Nanobody substitutions against Pyrobaculum Rpo5

The site on Rpo5, a DNA-directed RNA polymerase subunit from an unclassified Pyrobaculum, mixes acidic, basic and hydrophobic side chains across helices, strands and a loop. The problem for a binder is to cover the nonpolar surface without burying unpartnered charges. All structures and binding effects here are computed predictions, and none is a measurement.

Target sequence: MCLGVSRVSLGVKEAVVIPREEAKELLRRLRLRPWQLPWIRSSDPLAQAVGAKPGDVLKIVRESPTAGEFVTYRLVVPG

Starting nanobody: DVQLQASGGGSVQAGGSLRLSCVASQNTDRFLGEGWYRQVPGSQRERVALIRFKRITYAGSVEGRFTISRDNAKNSIYLQMNNLKPEDSAVYYCRAETLYVYWGQGTQVTVSS

A model of the two together, with the target as the first chain:
């Protein structure tokens, strides 16, 4: 149960646009369409920093003192 | 939600072997990645072994001695640990990755000289 960790400050350790073939396999395993991923706007400073464009899938590696390293994926959307 | 239950730890003499098991509450074929991490008190968890799609990677300190595997029919992930050394003593945690990261409760491995 991860309730109660919403107040933990999480640092971004790494962010990268993943290759198209890796994004397709990720969606296949999750049984998701691209828009069903959590979103990040192309104007977001993190997306800008790695040159992400709408349609890209961004892999974000975070680290927290209590949960350790974890990875999230976001679809880059216009805005 | 994914729940993971790790087991198989214990005490063993140096040079011995142990097999850790991790049972998942969901089909493991839907994971983006799964692996084993370990932690000694006062340190951060360190990656031991990771399966990500078709790629398997190991920490340099365990390569050649440890083998990670997956049995999707049993929704289980395993870590075969051979030629154990005292420095391998730690709490071992299994980890699964989907859109989120899930951790099992640890299992203690103690290797004595």
């Amino acid at each position: 149960m991860c309730l109660g960790v919403s107040r933990v400050s999480l640092g971004v350790k790494e962010a990268v646009v993943i290759p198209r073939e890796e994004a397709k396999e990720l969606l296949r395993r999750l049984r998701l369409r691209p828009w069903q991923l959590p979103w990040i706007r192309s104007s977001d400073p993190l997306a800008q920093a790695v040159g992400a464009k709408p349609g890209d899938v961004l892999k974000i590696v975070r680290e927290s003192p209590t949960a350790g390293e974890f990875v999230t994926y976001r679809l880059v959307v216009p805005g | 939600d994914v729940q993971l239950q790790a087991s198989g730890g214990g005490s063993v003499q140096a040079g011995g072997s142990l097999r850790l098991s991790c049972v998942a509450s969901q089909n493991t074929d839907r994971f983006l990645g799964e692996g084993w991490y370990r932690q000694v008190p006062g340190s951060q968890r360190e990656r031991v072994a990771l399966i990500r799609f078709k790629r398997i990677t190991y920490a340099g300190s365990v390569e050649g001695r440890f083998t990670i595997s997956r049995d999707n029919a049993k929704n289980s992930i395993y870590l075969q640990m051979n030629n154990l050394k005292p420095e391998d003593s730690a709490v071992y945690y299994c980890r699964a990755e989907t859109l989120y990261v899930y951790w099992g409760q640890g299992t203690q491995v103690t290797v004595s000289s």

Numbering is sequential along each chain and follows no antibody scheme. Substitutions are always in the binder. Each mutant is built on and compared with the reference, the best design so far, which is initially the starting nanobody.

The first mutant combines Arg52Asp and Phe53Tyr in CDR2. Arg52 sits near the target's like-charged Lys59, while Phe53 packs against its helical Glu22, Glu25 and Arg29. The variant shows reduced predicted binding. It yields no reliable model of the complex, so neither substitution can be singled out.

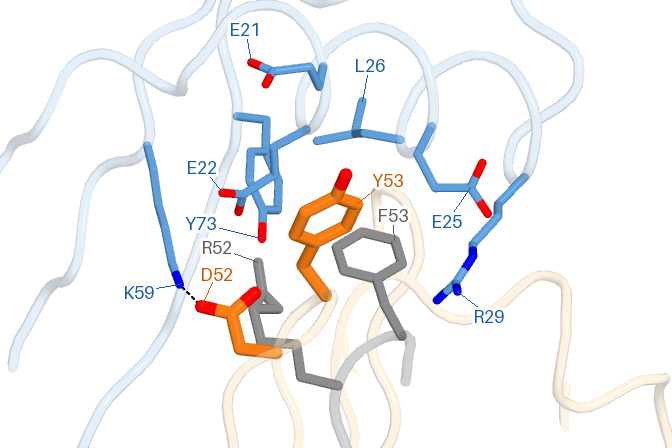
Arg52Asp and Phe53Tyr near target Glu22, Glu25, Arg29 and Lys59, with old side chains gray, new ones orange and target residues blue. In every panel, a dashed line is a polar contact in that particular model; only those that persist from model to model count as bonds in the text.

Leu32Val in CDR1 is paired with Phe53Leu. The binder's Leu32 touches target Leu26, Arg29, Leu30 and Tyr73, and Phe53 lies against the helix. The pair is predicted to improve binding, and the mutant becomes the reference. Val32 keeps those contacts except Tyr73, while Leu53 packs on Glu22 and Arg29 and adds a backbone hydrogen bond to Arg29. Smaller side chains may seat the loops better, though the credit cannot be divided.

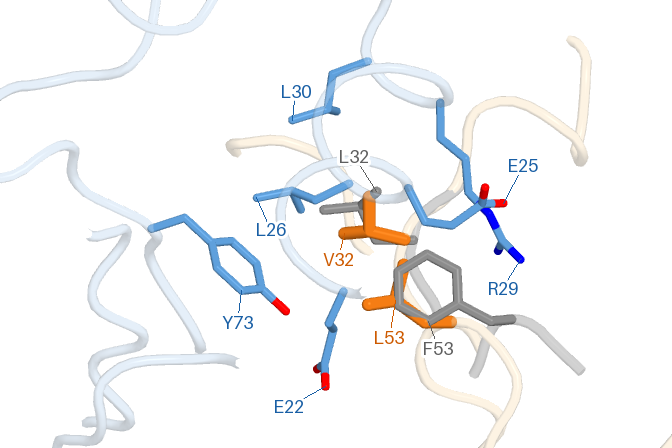
Leu32Val and Phe53Leu beside target Glu22, Leu26, Arg29, Leu30 and Tyr73.

Arg52Phe replaces the positive charge near the target's Lys59. Predicted affinity improves on the reference, and Phe52 is carried forward. The ring packs against target Ile18 and Lys59, and the binder's Glu97 gains a salt bridge to that lysine, although Leu53 loses its backbone hydrogen bond. The benefit likely comes from exchanging repulsion for nonpolar packing and a favorable charge pair.

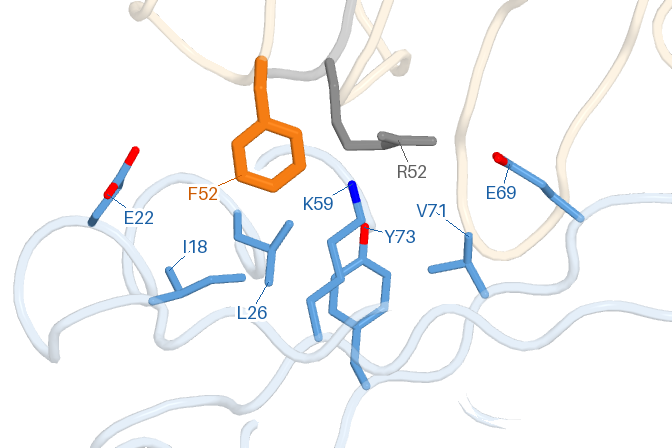
Arg52Phe with target Ile18, Lys59 and Tyr73.

Glu97Leu and Leu99Arg alter CDR3. Glu97 pairs with target Lys59, hydrogen-bonds to Tyr73 and touches Val71, while Leu99 rests on target Leu30, Leu32 and Tyr73. Set against the reference, this mutant is a weaker predicted binder. Leu97 retains only the Val71 contact, and Arg99 loses Tyr73. Removing the polar bonds or placing a charge against leucines could each be responsible.

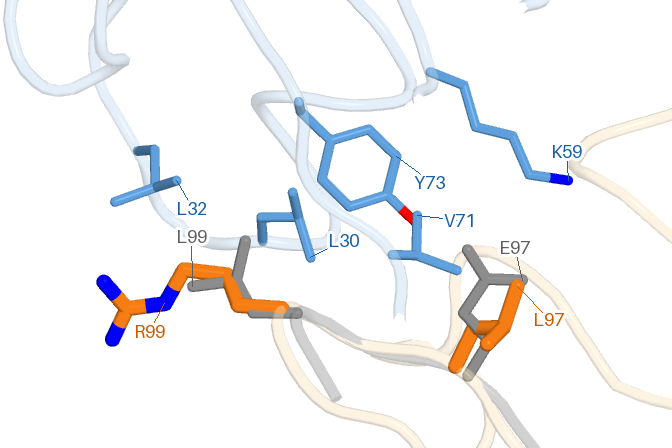
Glu97Leu and Leu99Arg among target Leu30, Leu32, Lys59, Val71 and Tyr73.

Leu53Ala shortens a side chain that, in the current reference, touches target Glu22, Leu26 and Arg29. With this substitution, the nanobody is expected to bind far worse. Ala53 contacts Glu22 and Glu25 and makes a backbone hydrogen bond to Arg29, and the binder's Lys54 now reaches Glu25. These gains apparently cannot replace the leucine's hydrophobic contact with Leu26.

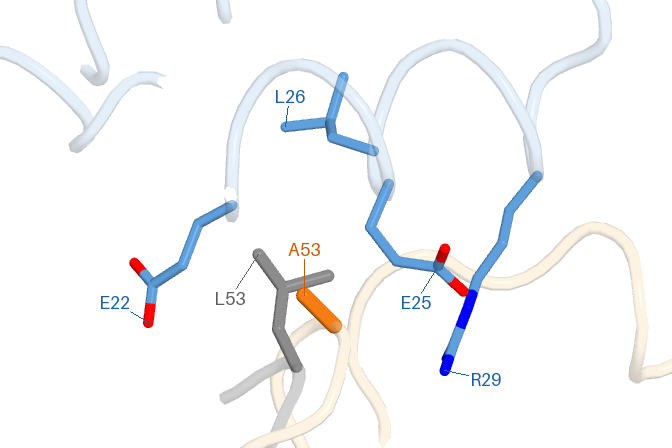
Leu53Ala facing target Glu22, Glu25, Leu26 and Arg29.

Phe31His and Val32Tyr change neighbors in CDR1. Phe31 hydrogen-bonds through its backbone to target Arg29, and Val32 packs on Leu26, Arg29 and Leu30. The variant shows greatly reduced predicted binding. Its placement on the target is uncertain. Tyrosine may be too bulky for the valine's space, but the histidine could also be responsible.

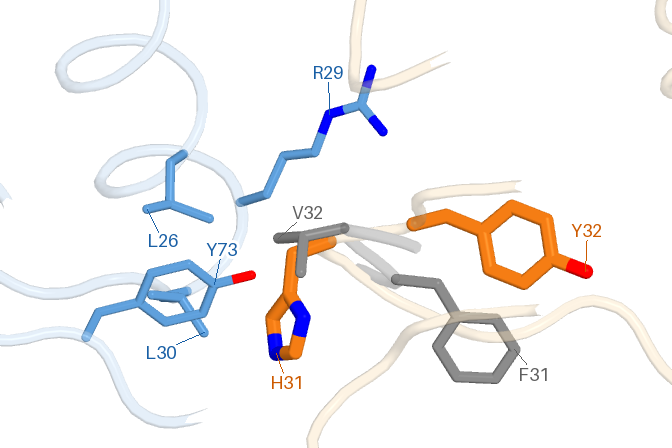
Phe31His and Val32Tyr near target Leu26, Arg29, Leu30 and Tyr73.

Phe52Trp and Leu53Val enlarge the ring on target Ile18 and Lys59 and shorten the side chain on Glu22, Leu26 and Arg29. Together they are predicted to impair binding. Trp52 additionally reaches Leu26 and hydrogen-bonds to Tyr73. Val53 trades the leucine's packing for Glu25, which the binder's Lys54 also touches, and a backbone hydrogen bond to Arg29. This resembles the alanine mutant, so the shorter residue may be costly, but tryptophan's own effect is unresolved.

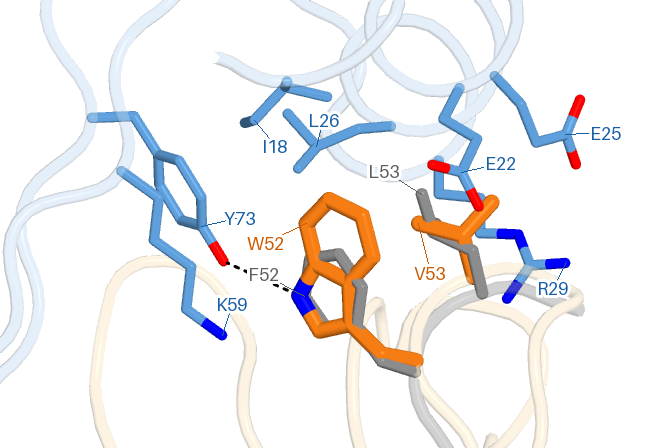
Phe52Trp and Leu53Val with target Ile18, Glu25, Leu26, Arg29, Lys59 and Tyr73.

Phe31Gly removes the ring from the residue whose backbone bonds to target Arg29, and Thr98Asn replaces a CDR3 residue that only grazes target Leu30 and Tyr73. Predicted affinity declines from the reference. Both new residues make only marginal contact. The binder's Trp103 gains a hydrogen bond to target Glu69, but Glu97 loses its bond to Tyr73 and Leu99 leaves target Leu32. Either substitution may disturb loop shape.

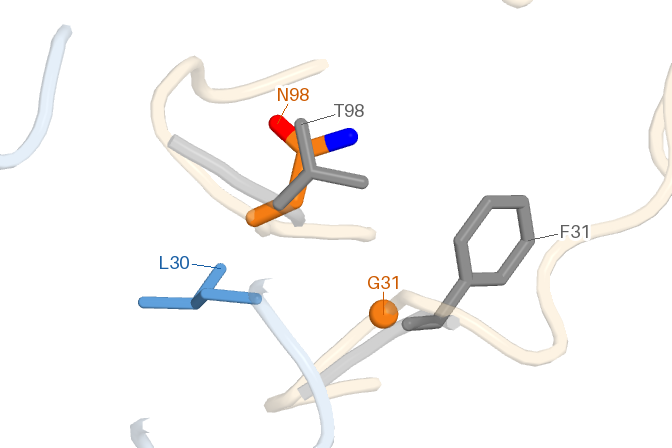
Phe31Gly and Thr98Asn, shown with target Leu30.

Phe52His puts a smaller, polar ring in place of the one against target Ile18 and Lys59. Compared with the reference, the mutant is a weaker binder in the model. His52 hydrogen-bonds to Lys59 and Tyr73 but gives up the packing. Nonpolar contact seems worth more here than hydrogen bonds, which must compete with water.

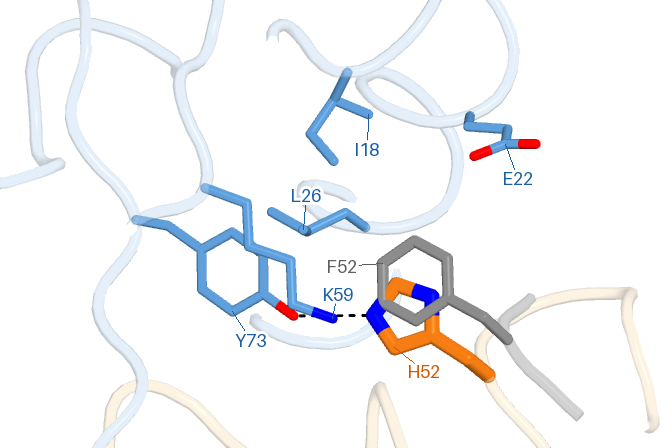
Phe52His near target Ile18, Lys59 and Tyr73.

Val101Phe enlarges a CDR3 residue that touches target Val71. With this change, the nanobody is expected to bind better, and the mutant becomes the reference. Phe101 spreads over Val61, Glu69, Phe70 and Val71 on the target's strands. The ring likely buries surface that valine is too short to cover.

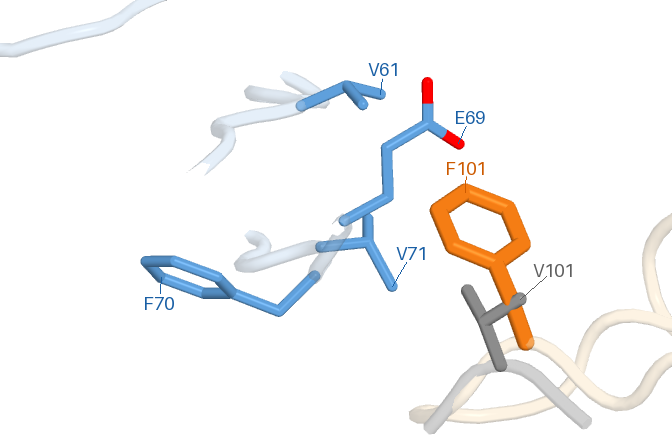
Val101Phe against target Val61, Glu69, Phe70 and Val71.

Val32Ile lengthens the side chain on target Leu26, Arg29 and Leu30, while Phe101Val removes the ring from the strands. The variant shows reduced predicted binding. Ile32 adds target Tyr73 to its contacts, but the binder's Leu99 loses it, and Val101 has no persistent contact. Losing the ring is a plausible cause, which leaves isoleucine's own effect open.

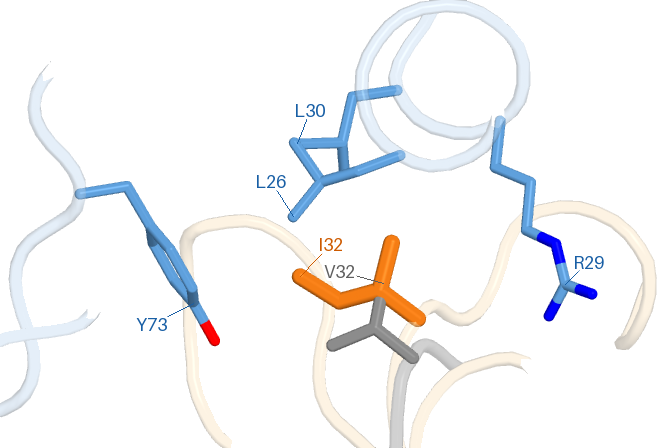
Val32Ile beside target Leu26, Arg29, Leu30 and Tyr73.

Leu53Phe restores the starting residue against target Glu22, Leu26 and Arg29, and Glu97Gln neutralizes the partner of target Lys59 and Tyr73. The pair is expected to impair binding severely. No dependable pose emerges. Glutamine can hydrogen-bond but cannot form a salt bridge, and the ring may crowd the helix, so either could contribute.

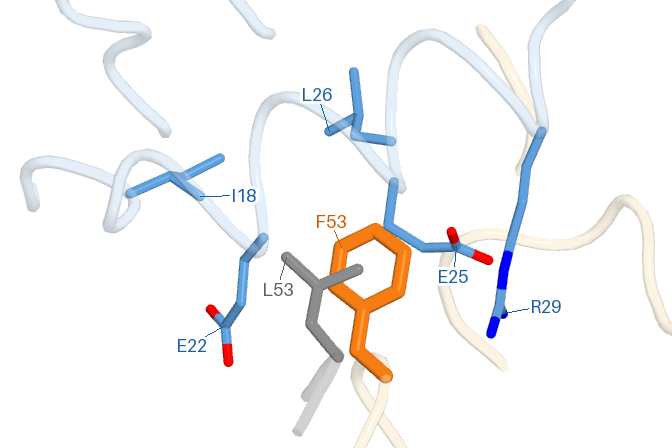
Leu53Phe near target Glu22, Glu25, Leu26 and Arg29.

Lys54Phe replaces a CDR2 residue with no lasting target contact. Predicted affinity barely departs from the reference, which stays as it is. Phe54 packs on target Glu22 and Glu25, and Leu53 also reaches Glu25. A ring laid on exposed acidic side chains may simply gain little.

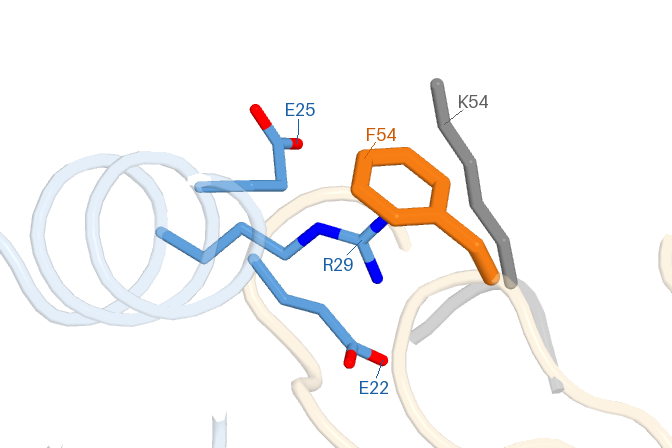
Lys54Phe with target Glu22, Glu25 and Arg29.

Arg30Asp in CDR1 is combined with Lys54Phe. The binder's Arg30 lies against the like-charged Arg31 in a target loop, while Lys54 has no regular partner. Set against the reference, the mutant is a stronger predicted binder, and both substitutions are kept. Asp30 forms a salt bridge with Arg31, and Phe54 and Leu53 touch Glu25. The binder's Thr98 gains a backbone hydrogen bond to target Tyr73, though its Arg95 now lies near target Lys59. Since Lys54Phe alone changes little, the charge reversal likely supplies the gain.

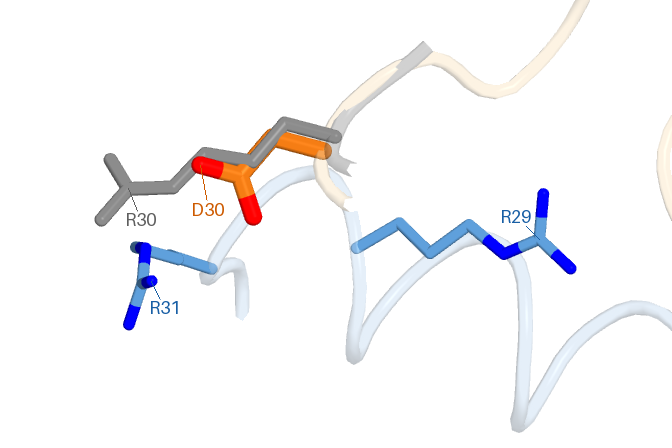
Arg30Asp near target Arg29 and Arg31.

Phe31Trp enlarges a residue whose contact with target Arg29 is through its backbone. With this substitution, the nanobody is expected to bind far worse. That hydrogen bond survives, but the binder's Asp30 loses its salt bridge and Thr98 its backbone bond, while Arg95 leaves the vicinity of target Lys59. The effect seems indirect, perhaps because phenylalanine supports a CDR1 shape that other residues do not.

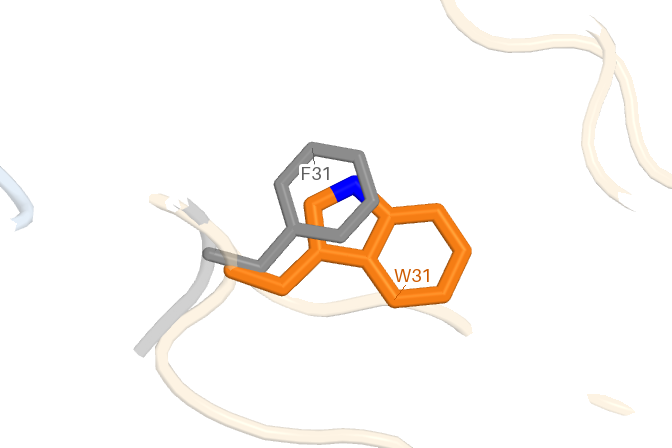
Phe31Trp, with no target residue close enough to be drawn.

Phe52Glu and Phe54Arg put charges in place of the rings on target Ile18 and Lys59 and on Glu25, respectively. The variant shows sharply reduced predicted binding. Glu52 finds no stable contact, and Arg54 only brushes Glu25. Leu53 loses Glu25, Thr98 loses its backbone bond, and Arg95 is no longer near target Lys59. Neither new charge forms a salt bridge, so the packing seems to be surrendered for little return.

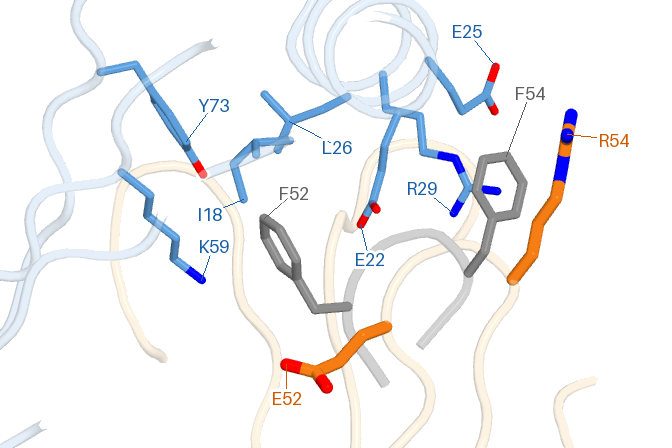
Phe52Glu and Phe54Arg near target Ile18, Glu22, Glu25 and Lys59.

Phe54Gln replaces the ring on target Glu25, and Glu97Ile removes the carboxylate bonded to target Lys59 and Tyr73. The pair is predicted to weaken binding greatly. The complex cannot be modelled with confidence. Because position 54 tolerates both lysine and phenylalanine, the loss of Glu97 is the likelier cause, though it is not isolated.

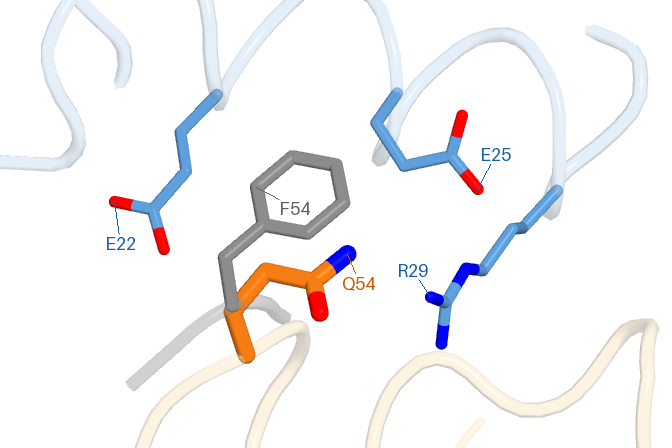
Phe54Gln beside target Glu22, Glu25 and Arg29.

Val32Leu and Phe101Val restore starting residues where valine packs on target Leu26, Arg29 and Leu30 and phenylalanine covers the strands. Predicted affinity falls far below the reference. The binder's Leu32 touches Arg29 and Tyr73 but misses Leu26 and Leu30, and Val101 contacts only Glu69. Val101 and Leu99 gain backbone hydrogen bonds to target Glu69 and Val71, respectively, while Thr98 loses its own and Leu99 leaves target Leu32. Poorer hydrophobic packing at both substituted positions may outweigh the new bonds.

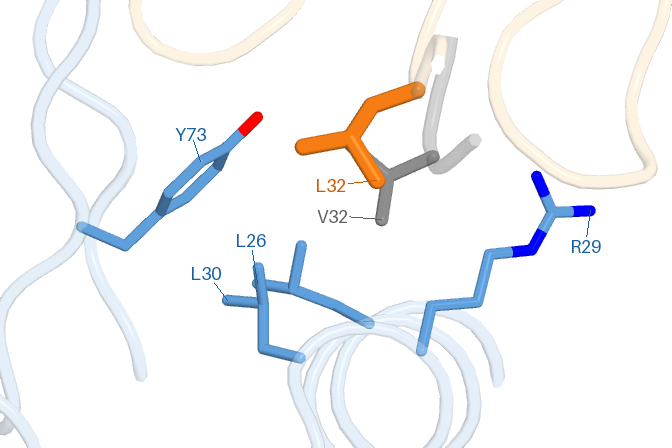
Val32Leu with target Leu26, Arg29, Leu30 and Tyr73.

The best design overall carries Arg30Asp, Leu32Val, Arg52Phe, Phe53Leu, Lys54Phe and Val101Phe. It is predicted to bind far better than the starting nanobody, with a confidently modelled interface.

Final sequence: DVQLQASGGGSVQAGGSLRLSCVASQNTDDFVGEGWYRQVPGSQRERVALIFLFRITYAGSVEGRFTISRDNAKNSIYLQMNNLKPEDSAVYYCRAETLYFYWGQGTQVTVSS

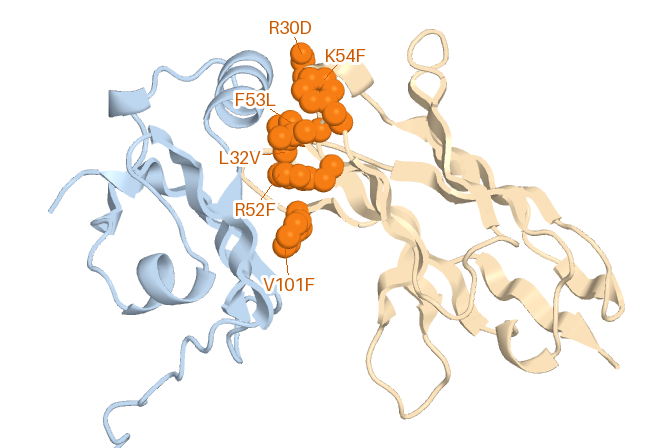
The final complex, with the target pale blue, the binder pale orange and side chains that differ from the start as orange spheres.

The predictions favor well-fitted hydrophobic side chains at the heart of this interface: phenylalanine at binder position 52 against target Ile18 and Lys59, leucine at 53 reaching target Leu26, and phenylalanine at 101 across the strands. Val32 and Leu99 cover the patch around target Leu30, although both are varied only alongside other substitutions. Phe31 appears worth keeping for loop shape, while position 54 seems less demanding.

The models also favor acidic partners for the target's basic residues, with Asp30 facing Arg31 and Glu97 engaging Lys59 as well as Tyr73. Every mutant lacking Glu97 fares worse, though each carries another change. Binder Arg47 and Arg95 form modelled salt bridges with target Glu14 and Glu69. Like charges remain between binder Arg70 and target Arg29 and between Arg95 and Lys59, with untested effects. The predictions argue against arginine at binder position 30, charged or polar residues at 52, shortening Leu53, enlarging Phe31, and giving up hydrophobic packing merely to add hydrogen bonds.